Q: The target is glycine cleavage system protein H from Lactobacillaceae: MINMAGTIDDSRYFWKARATDGNFRIGLSDAAREEFGEISSVTFSTSDKEIRDGHDFLTLESPNTVSDTTVLHSPESGEVVRFHTELLYQPDLINSADRNKNWIVEVY

The starting binder is a nanobody: QVQLQESGGGLVQAGGSLRLSCAASGNTSNLFVYGWYRQAPGKEREFVAGIDEEGTSYADSVKGRFTISRDNAKNTVYLQMNSLKPEDTAVYYCAAWDEVTFARYWGQGTQVTVSS

In silico complex, binder last:
């Protein structure tokens, strides 16, 4: 989808909340889980210390989509504190409704 | 660019132990996350154990029996498998991730066969 600045807007697939340490977490929303079904692989599309609104952010593999692979674009810009790297080797965490499991990145 | 080679598999009696190794070679300086997976005939590959800078994680079926560890100086990750059961019979695969590109690399696999 293209937003008002001509960038791709995937914001409906993410939630954002303040974490305990004062940073913000971005995670996969209920809407994304409903649309893509069970996700079998998660990869981060950038290793930069920044995420950028509308840029490649997250790559998902799911058998329920027309394509096996979906690239989601970041819902905002920000400085990365850490990625949830457990998703790389245990992607089933992203299928949980528990925000302590399905978070993707922590940003300032 | 990165090659992973598993070793240490073989035939073992139920209740026995094996230690698998996964040696990484090539451009290994940015490898930071490792996982062990297994695939039995006719089944999908399943997660066994993972290790990152935050700690370790295990599938429920192996908790308390298997231990993942790594030796960064040797670019090697290990899977200590104790109290083996026939249900642990599978080809075991190592995986590693590059922290700069998030590229994933797979090993060739090593067979573990647990006889009753």
């Amino acid at each position: 989808m293209i937003n008002m600045a001509g960038t791709i807007d995937d914001s409906r697939y993410f939630w954002k909340a303040r974490a305990t340490d004062g940073n913000f977490r971005i995670g996969l929303s209920d809407a994304a889980r409903e649309e893509f079904g069970e996700i079998s692989s998660v990869t981060f599309s950038t290793s930069d210390k920044e995420i950028r609104d509308g840029h490649d952010f997250l790559t998902l593999e799911s058998p329920n989509t027309v394509s096996d692979t979906t690239v989601l674009h970041s819902p905002e810009s920000g400085e990365v504190v850490r990625f949830h790297t457990e998703l790389l080797y245990q992607p089933d965490l992203i299928n949980s409704a528990d925000r302590n499991k399905n978070w993707i990145v922590e940003v300032y | 660019q990165v090659q992973l080679q598993e070793s240490g598999g073989g035939l073992v009696q139920a209740g026995g132990s094996l230690r698998l190794s996964c040696a990484a070679s090539g451009n290994t300086s940015n490898l930071f996350v490792y996982g062990w997976y297994r695939q039995a005939p006719g089944k999908e590959r399943e997660f066994v154990a993972g290790i990152d800078e935050e700690g370790t994680s295990y599938a429920d079926s192996v908790k308390g029996r298997f231990t993942i560890s790594r030796d960064n100086a040797k670019n090697t990750v290990y899977l200590q498998m104790n109290s083996l059961k026939p249900e642990d019979t599978a080809v075991y695969y190592c995986a590693a991730w590059d922290e700069v590109t998030f590229a994933r690399y797979w090993g060739q696999g090593t067979q573990v066969t647990v006889s009753s």

Where do they meet?

A: The site spans the target's helical Thr85, Glu86, Leu88 and Tyr89, strand residues including Phe44 and Arg82, and loop residues Thr46, Ser47 and Gln90. The binder's Val33, Phe47, Asp52, Ser57 and Trp97 surround Tyr89, while its Tyr37 hydrogen-bonds to that residue's backbone. Its Phe102, in CDR3, lies against the target's Phe44, Thr46, Ser47 and Leu88. Numbering runs sequentially along each chain, without an antibody scheme. Every structure and outcome here is computed, and none is measured.

Q: Does G50Y+F102A help or hurt?

A: It is predicted to hurt badly, and no reliable pose emerges. The binder's Gly50 only grazes the target's Tyr89, where a tyrosine may not fit, and alanine removes the ring at 102 that rests on Phe44 and Leu88. Either could be responsible. The starting design remains the current lead.

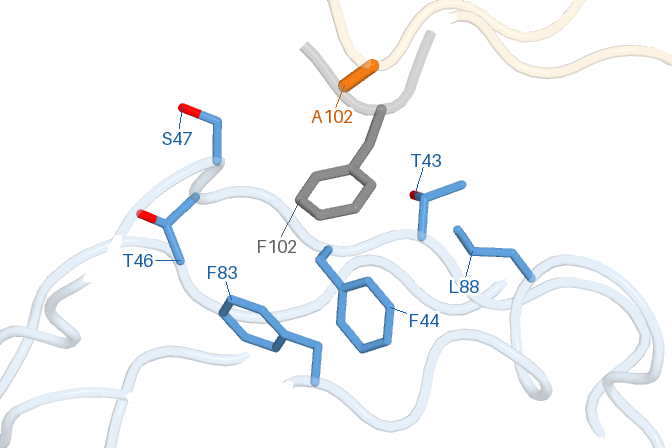
F102A near the target's Phe44 and Leu88, with the old side chain gray, the new one orange and target residues blue. Dashes in these pictures mark polar contacts in a single prediction; some don't hold up in repeat predictions, and the text doesn't count them.

Q: After E99L+V100G, how well does this binder bind?

A: Probably better than before, by the prediction. The binder's Glu99 hardly reaches the target's Ser47, whereas Leu99 settles against Thr85, plausibly a better fit for an uncharged side chain. Gly100 keeps the hydrogen bond to Ser47, which needs only backbone. The binder's Asp52 trades its bond to Tyr89 for one to Glu86's backbone, and its Phe32 leaves Thr85 and Leu88. Both mutations carry forward as the current lead.

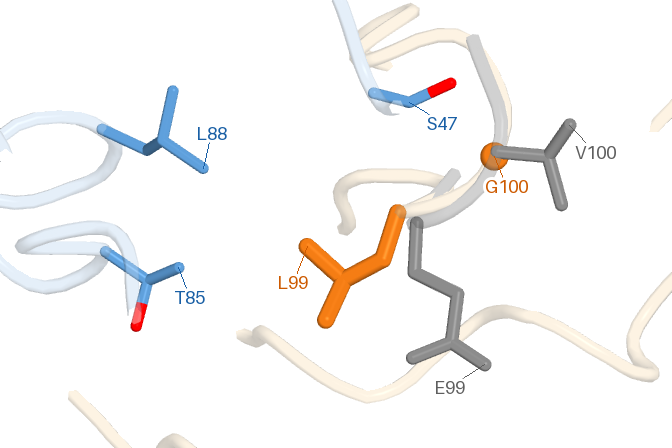
E99L+V100G with the target's Ser47, Thr85 and Leu88.

Q: V33A+L99Y+F102W: keep or toss, binding-wise?

A: Either, since predicted binding is about the same. The binder's Ala33 retains the target's Tyr89 but loses Thr85, and Tyr99 moves from Thr85 to Asp48. Trp102 gives up Thr46 and Ser47, adds Asp48 and still covers Phe44, Phe83 and Leu88, suggesting that another large aromatic can serve here. The current lead stays.

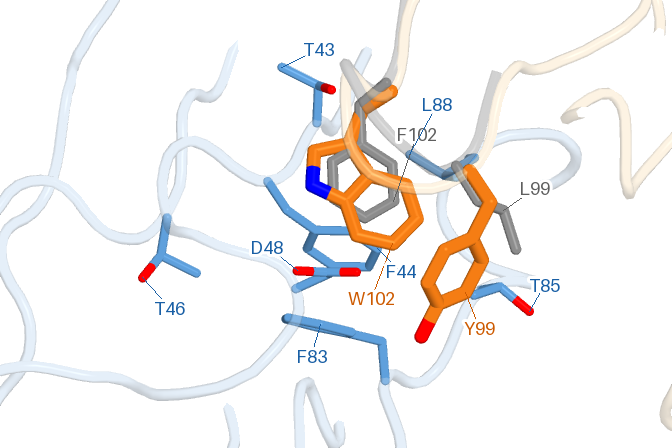
F102W and L99Y with the target's Phe44, Asp48, Phe83, Thr85 and Leu88.

Q: Would G50H+I51V tighten or loosen the grip on the target?

A: Loosen it, in the model. The binder's His50 presses on the target's Tyr89, which glycine only brushes, and Val51 loses isoleucine's faint contact there. However, the binder's Tyr37 loses its backbone bond to Tyr89, and its Phe47 leaves Tyr89 and Gln90. Bulk at 50 may push these framework residues away.

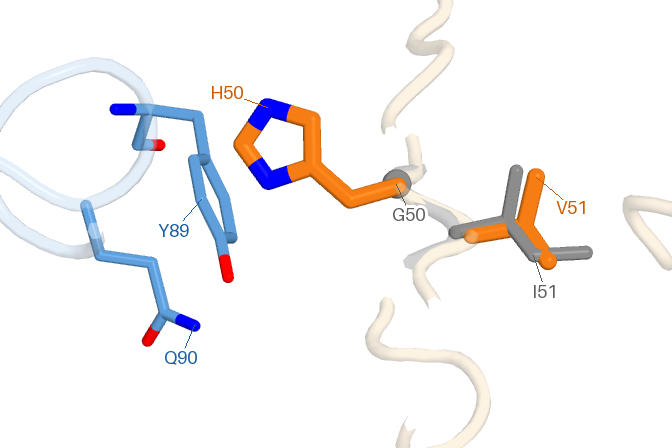
G50H+I51V by the target's Tyr89 and Gln90, with the old binder laid onto the new pose.

Q: Would S57L+L99V disrupt binding to the target?

A: Yes, predicted binding weakens. The binder's Ser57 hydrogen-bonds to the target's Glu86 and Gln90; leucine leans on Tyr89 and Gln90 but has no hydroxyl to replace those bonds. The shorter Val99 also loses Thr85, so both mutations give something up.

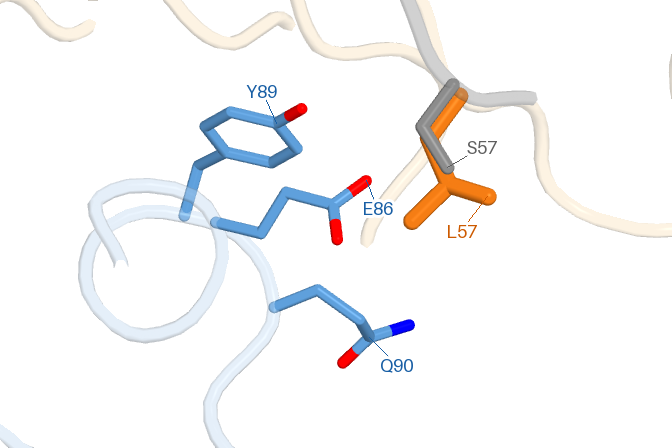
S57L beside the target's Glu86, Tyr89 and Gln90.

Q: What is your best estimate of whether D52F+G100R+F102G strengthens, weakens or preserves binding?

A: It weakens it greatly, by this estimate, leaving no dependable pose. Phenylalanine cannot make the binder's Asp52 hydrogen bonds to the target's Thr85 and Glu86. Arginine adds bulk and charge beside Ser47, and Gly102 has nothing to lay against Phe44 and Leu88.

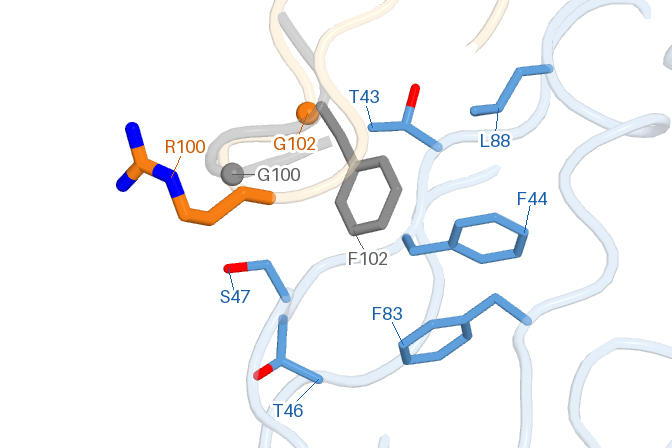
F102G and G100R near the target's Phe44, Ser47 and Leu88, with the variant laid onto the earlier design's pose.

Q: Does Y34D+D52N+F102M help or hurt?

A: It hurts severely in the prediction, which finds no convincing pose. In the binder, Asn52 keeps aspartate's shape without its charge, and Met102 stays hydrophobic without a flat ring. Asp34 puts a charge where tyrosine just skims the target's Tyr89. Their effects cannot be separated.

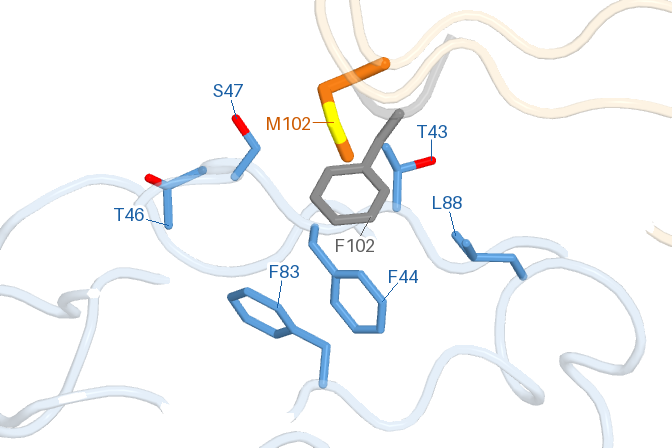
F102M near the target's Phe44, Phe83 and Leu88, with the variant laid onto the earlier design's pose.

Q: After Y34I+E54R, how well does it bind?

A: Probably less well, the model says. The binder's Glu54 sits at the edge of the target's Arg82, while Arg54 ends up near the target's Arg25, where like charges may repel. Ile34 loses tyrosine's slight contact with Tyr89, and the binder's Ser57 no longer rests on that ring.

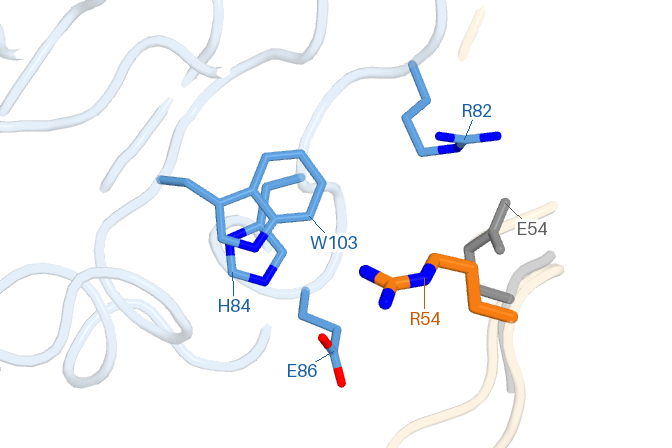
E54R with the target's Arg82, His84, Glu86 and Trp103.

Q: T28I+N30S+L31N: keep or toss?

A: Keep; predicted binding improves. None of these CDR1 positions touches the target steadily before or after, and the binder's Ser57 even loses its bond to Gln90. The contacts do not explain the gain, though a change in loop shape might. All three join E99L+V100G in the current lead.

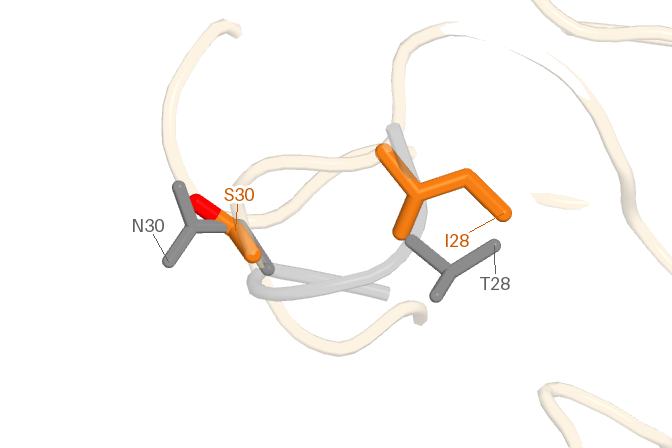
T28I and N30S, with no target residue close enough to be drawn.

Q: Would V33A+L99F tighten or loosen the grip?

A: Loosen it sharply, as modelled, with no trustworthy pose. Alanine trims the binder's Val33, which rests on the target's Tyr89. Phenylalanine enlarges Leu99, which in the current lead only grazes Ser47 and Thr85. Ala33 and an aromatic at 99 are tolerated in V33A+L99Y+F102W, so the surrounding sequence seems to matter.

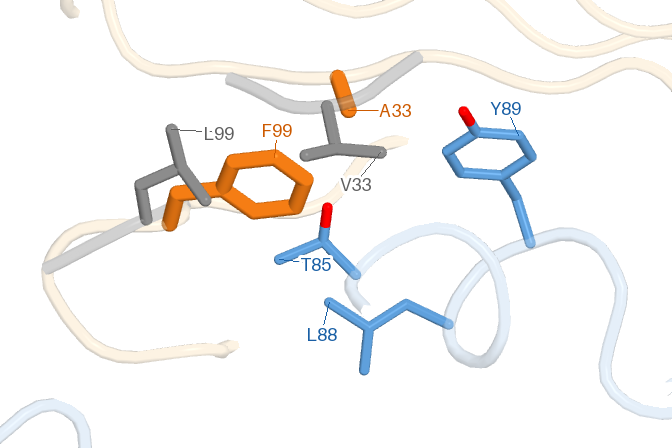
V33A+L99F with the target's Thr85, Leu88 and Tyr89.

Q: Would G35I+L99V disrupt binding?

A: Yes, heavily, according to the prediction, and no pose is credible. The binder's Gly35 lies just within reach of the target's Tyr89, so a branched isoleucine could crowd it or strain the nanobody's fold. Val99 shortens a side chain already making little contact.

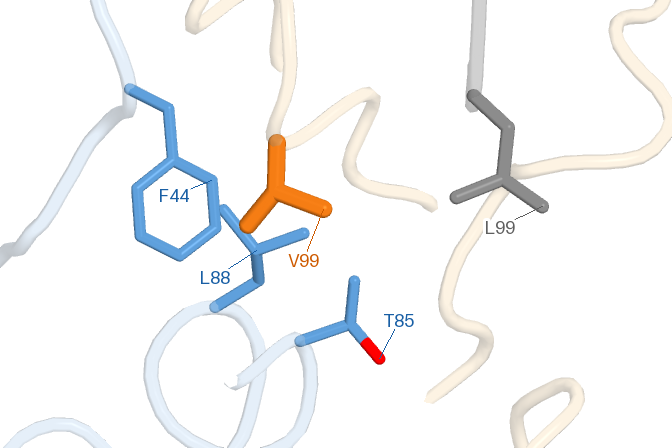
L99V near the target's Phe44, Thr85 and Leu88, with the variant laid onto the earlier design's pose.

Q: Does Y34F+F102L strengthen, weaken or preserve binding?

A: It weakens it greatly, by this estimate. The binder's Phe34 brushes the target's Tyr89 just as tyrosine does. Leu102 touches Ser45, Thr46 and Ser47 but loses Phe44 and Leu88, which suggests that hydrophobicity without a ring's reach is insufficient. The binder's Asp52 also swaps its Glu86 bond for one to Tyr89.

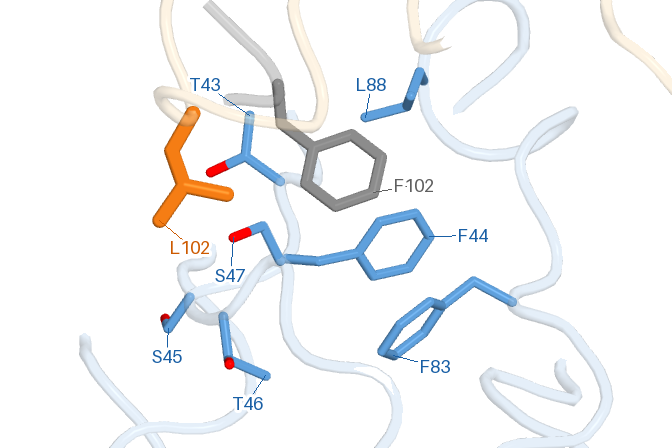
F102L with the target's Phe44, Ser45, Thr46, Ser47 and Leu88.

Q: Does V33S+S57F help or hurt?

A: It is expected to hurt a great deal, and the binder docks differently. Both positions leave the target's Tyr89: the binder's Ser33 bonds to Arg18 and touches Phe24, while Phe57 lies on Arg18, without serine's bond to Glu86. Swapping the polar and hydrophobic roles probably spoils the original fit.

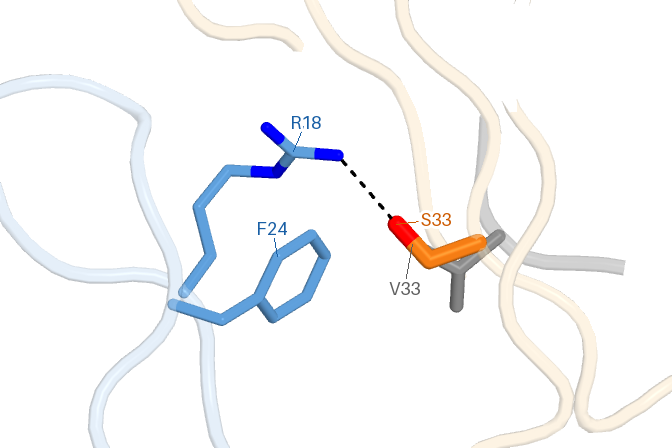
V33S with the target's Arg18 and Phe24, the old binder laid onto the new pose.

Q: After I51Y+D52Y+W97V, how well does it bind?

A: Probably far less well, and the predicted pose shifts. The binder's Tyr51 remains marginal, and Tyr52 touches the target's Tyr89 without aspartate's bonds to Thr85 and Glu86. Val97 scarcely reaches Leu88, whereas tryptophan covers both Leu88 and Tyr89. The binder's Tyr37 also lets go of Tyr89.

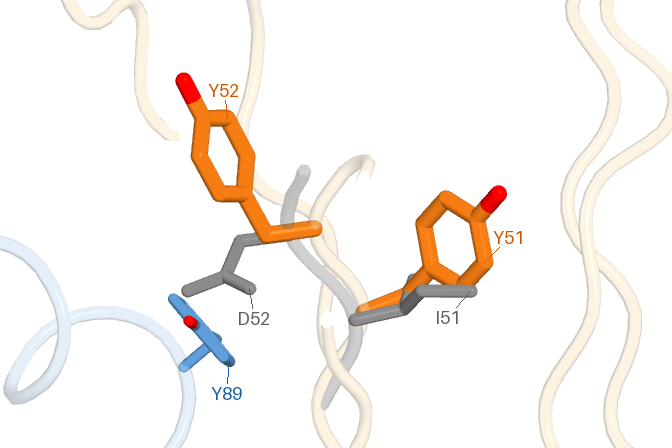
D52Y and I51Y beside the target's Tyr89, with the old binder laid onto the new pose.

Q: Y34F+F102V+R104N: keep or toss?

A: Toss; computed binding is much worse. The binder's Phe34 still skims the target's Tyr89, and Asn104 loses only arginine's faint contact with Ser41. The clearest loss is at 102, where valine just reaches Phe44 and abandons Thr46, Ser47 and Leu88, probably because it is too short.

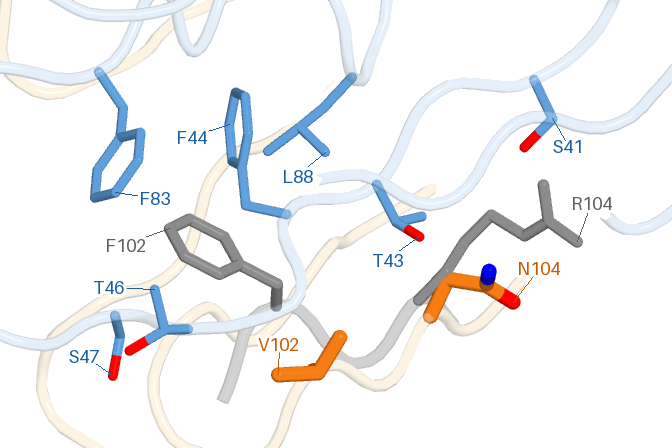
F102V and R104N with the target's Ser41, Phe44, Thr46, Ser47 and Leu88.

Q: Would V33A+G50E+E54Q tighten or loosen the grip?

A: Loosen it drastically, in a prediction that settles on no firm pose. In the current lead, the binder's Glu54 forms a salt bridge with the target's Arg82, which neutral glutamine cannot make. Glu50 brings bulk and charge next to Tyr89, while Ala33 offers that ring less surface.

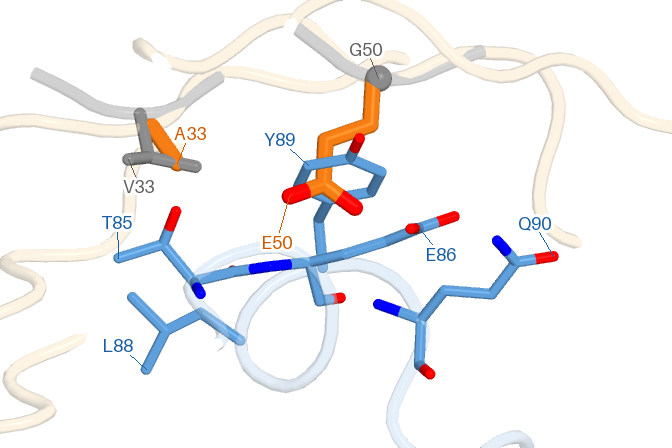
G50E and V33A near the target's Thr85, Tyr89 and Gln90, with the variant laid onto the earlier design's pose.

Q: Would D52A+F102G disrupt binding?

A: Yes, the model shows severe disruption. The binder's Ala52 loses aspartate's hydrogen bonds and its contact with the target's Tyr89. Gly102 vacates the Phe44 and Leu88 patch, merely grazing Thr43. New bonds from the binder's Glu54 to Thr85 and its Ser57 to Gln90 apparently cannot compensate.

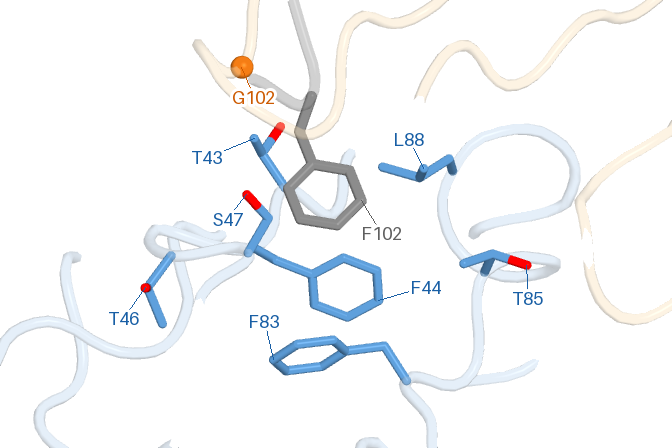
F102G with the target's Thr43, Phe44, Thr46, Ser47 and Leu88.

Q: What is your estimate for D52Y+E54N: stronger, weaker or preserved binding?

A: Much weaker, by this estimate. The binder's Tyr52 keeps contact with the target's Tyr89 but drops the bonds to Thr85 and Glu86, and Asn54 forfeits the Arg82 salt bridge. The binder's Tyr37 and Ser57 lose their hydrogen bonds too, suggesting that these polar contacts support one another.

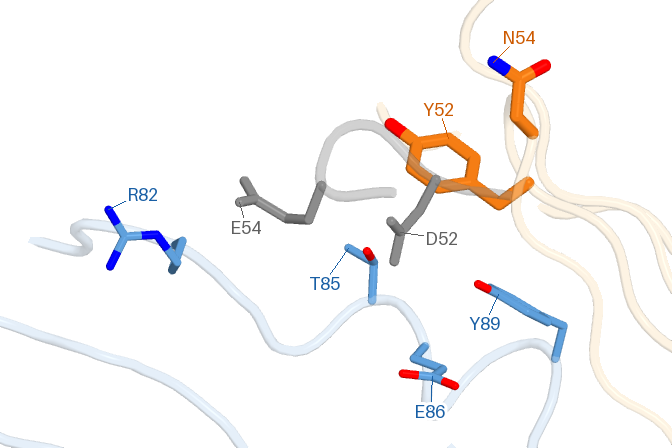
D52Y+E54N with the target's Arg82, Thr85, Glu86 and Tyr89.

Q: Does Y34N+S57T help or hurt?

A: It hurts predicted binding greatly. The binder's Thr57 keeps serine's bond to the target's Glu86 but loses contact with Tyr89, and its Asp52 switches a bond from Glu86 to Tyr89. Asn34 still brushes Tyr89. These modest changes hardly explain so large a drop; Tyr34 may help support the binder's own structure.

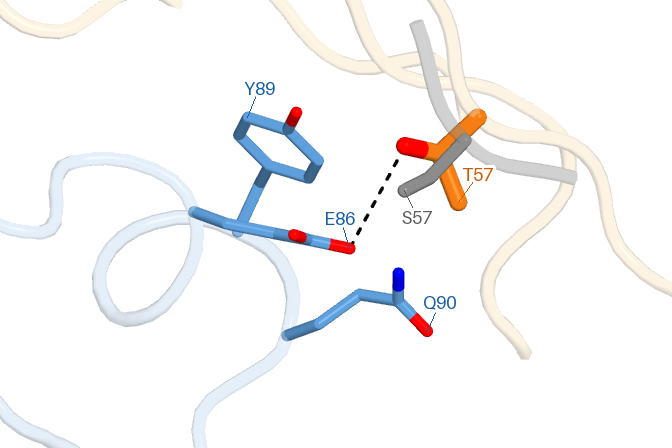
S57T beside the target's Glu86, Tyr89 and Gln90.

Q: Which design comes out best overall?

A: The one carrying T28I+N30S+L31N+E99L+V100G. It is predicted to bind far better than the start, with moderate confidence in its interface: QVQLQESGGGLVQAGGSLRLSCAASGNISSNFVYGWYRQAPGKEREFVAGIDEEGTSYADSVKGRFTISRDNAKNTVYLQMNSLKPEDTAVYYCAAWDLGTFARYWGQGTQVTVSS

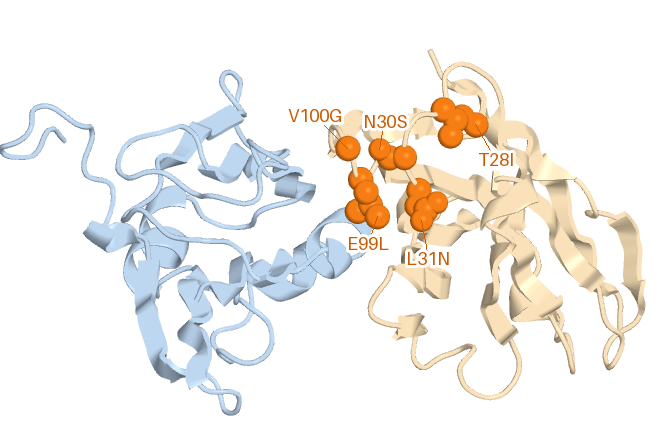
The final complex, target pale blue and binder pale orange, with side chains that differ from the start as orange spheres.

Q: What does this target want from a binder?

A: The predictions favor enclosing the target's Tyr89 with the binder's hydrophobic Val33, Phe47 and Trp97, while Tyr37 bonds to its backbone. They favor a large aromatic at binder position 102, phenylalanine or possibly tryptophan, over the target's Phe44 and Leu88. The polar edge suits Asp52 against Thr85 and Glu86's backbone, a small Ser57 against Glu86, and a negative Glu54 opposite Arg82. Position 100 reaches Ser47 through its backbone, so glycine suffices. It arrives with Leu99, and Ile28, Ser30 and Asn31 also help as a group, without steady contact of their own.

The predictions argue against adding bulk at the binder's Gly35 or Gly50, shrinking Phe102, replacing Tyr34 or Asp52, or removing the negative charge at 54. Every variant combines mutations, so each single-position preference remains an inference.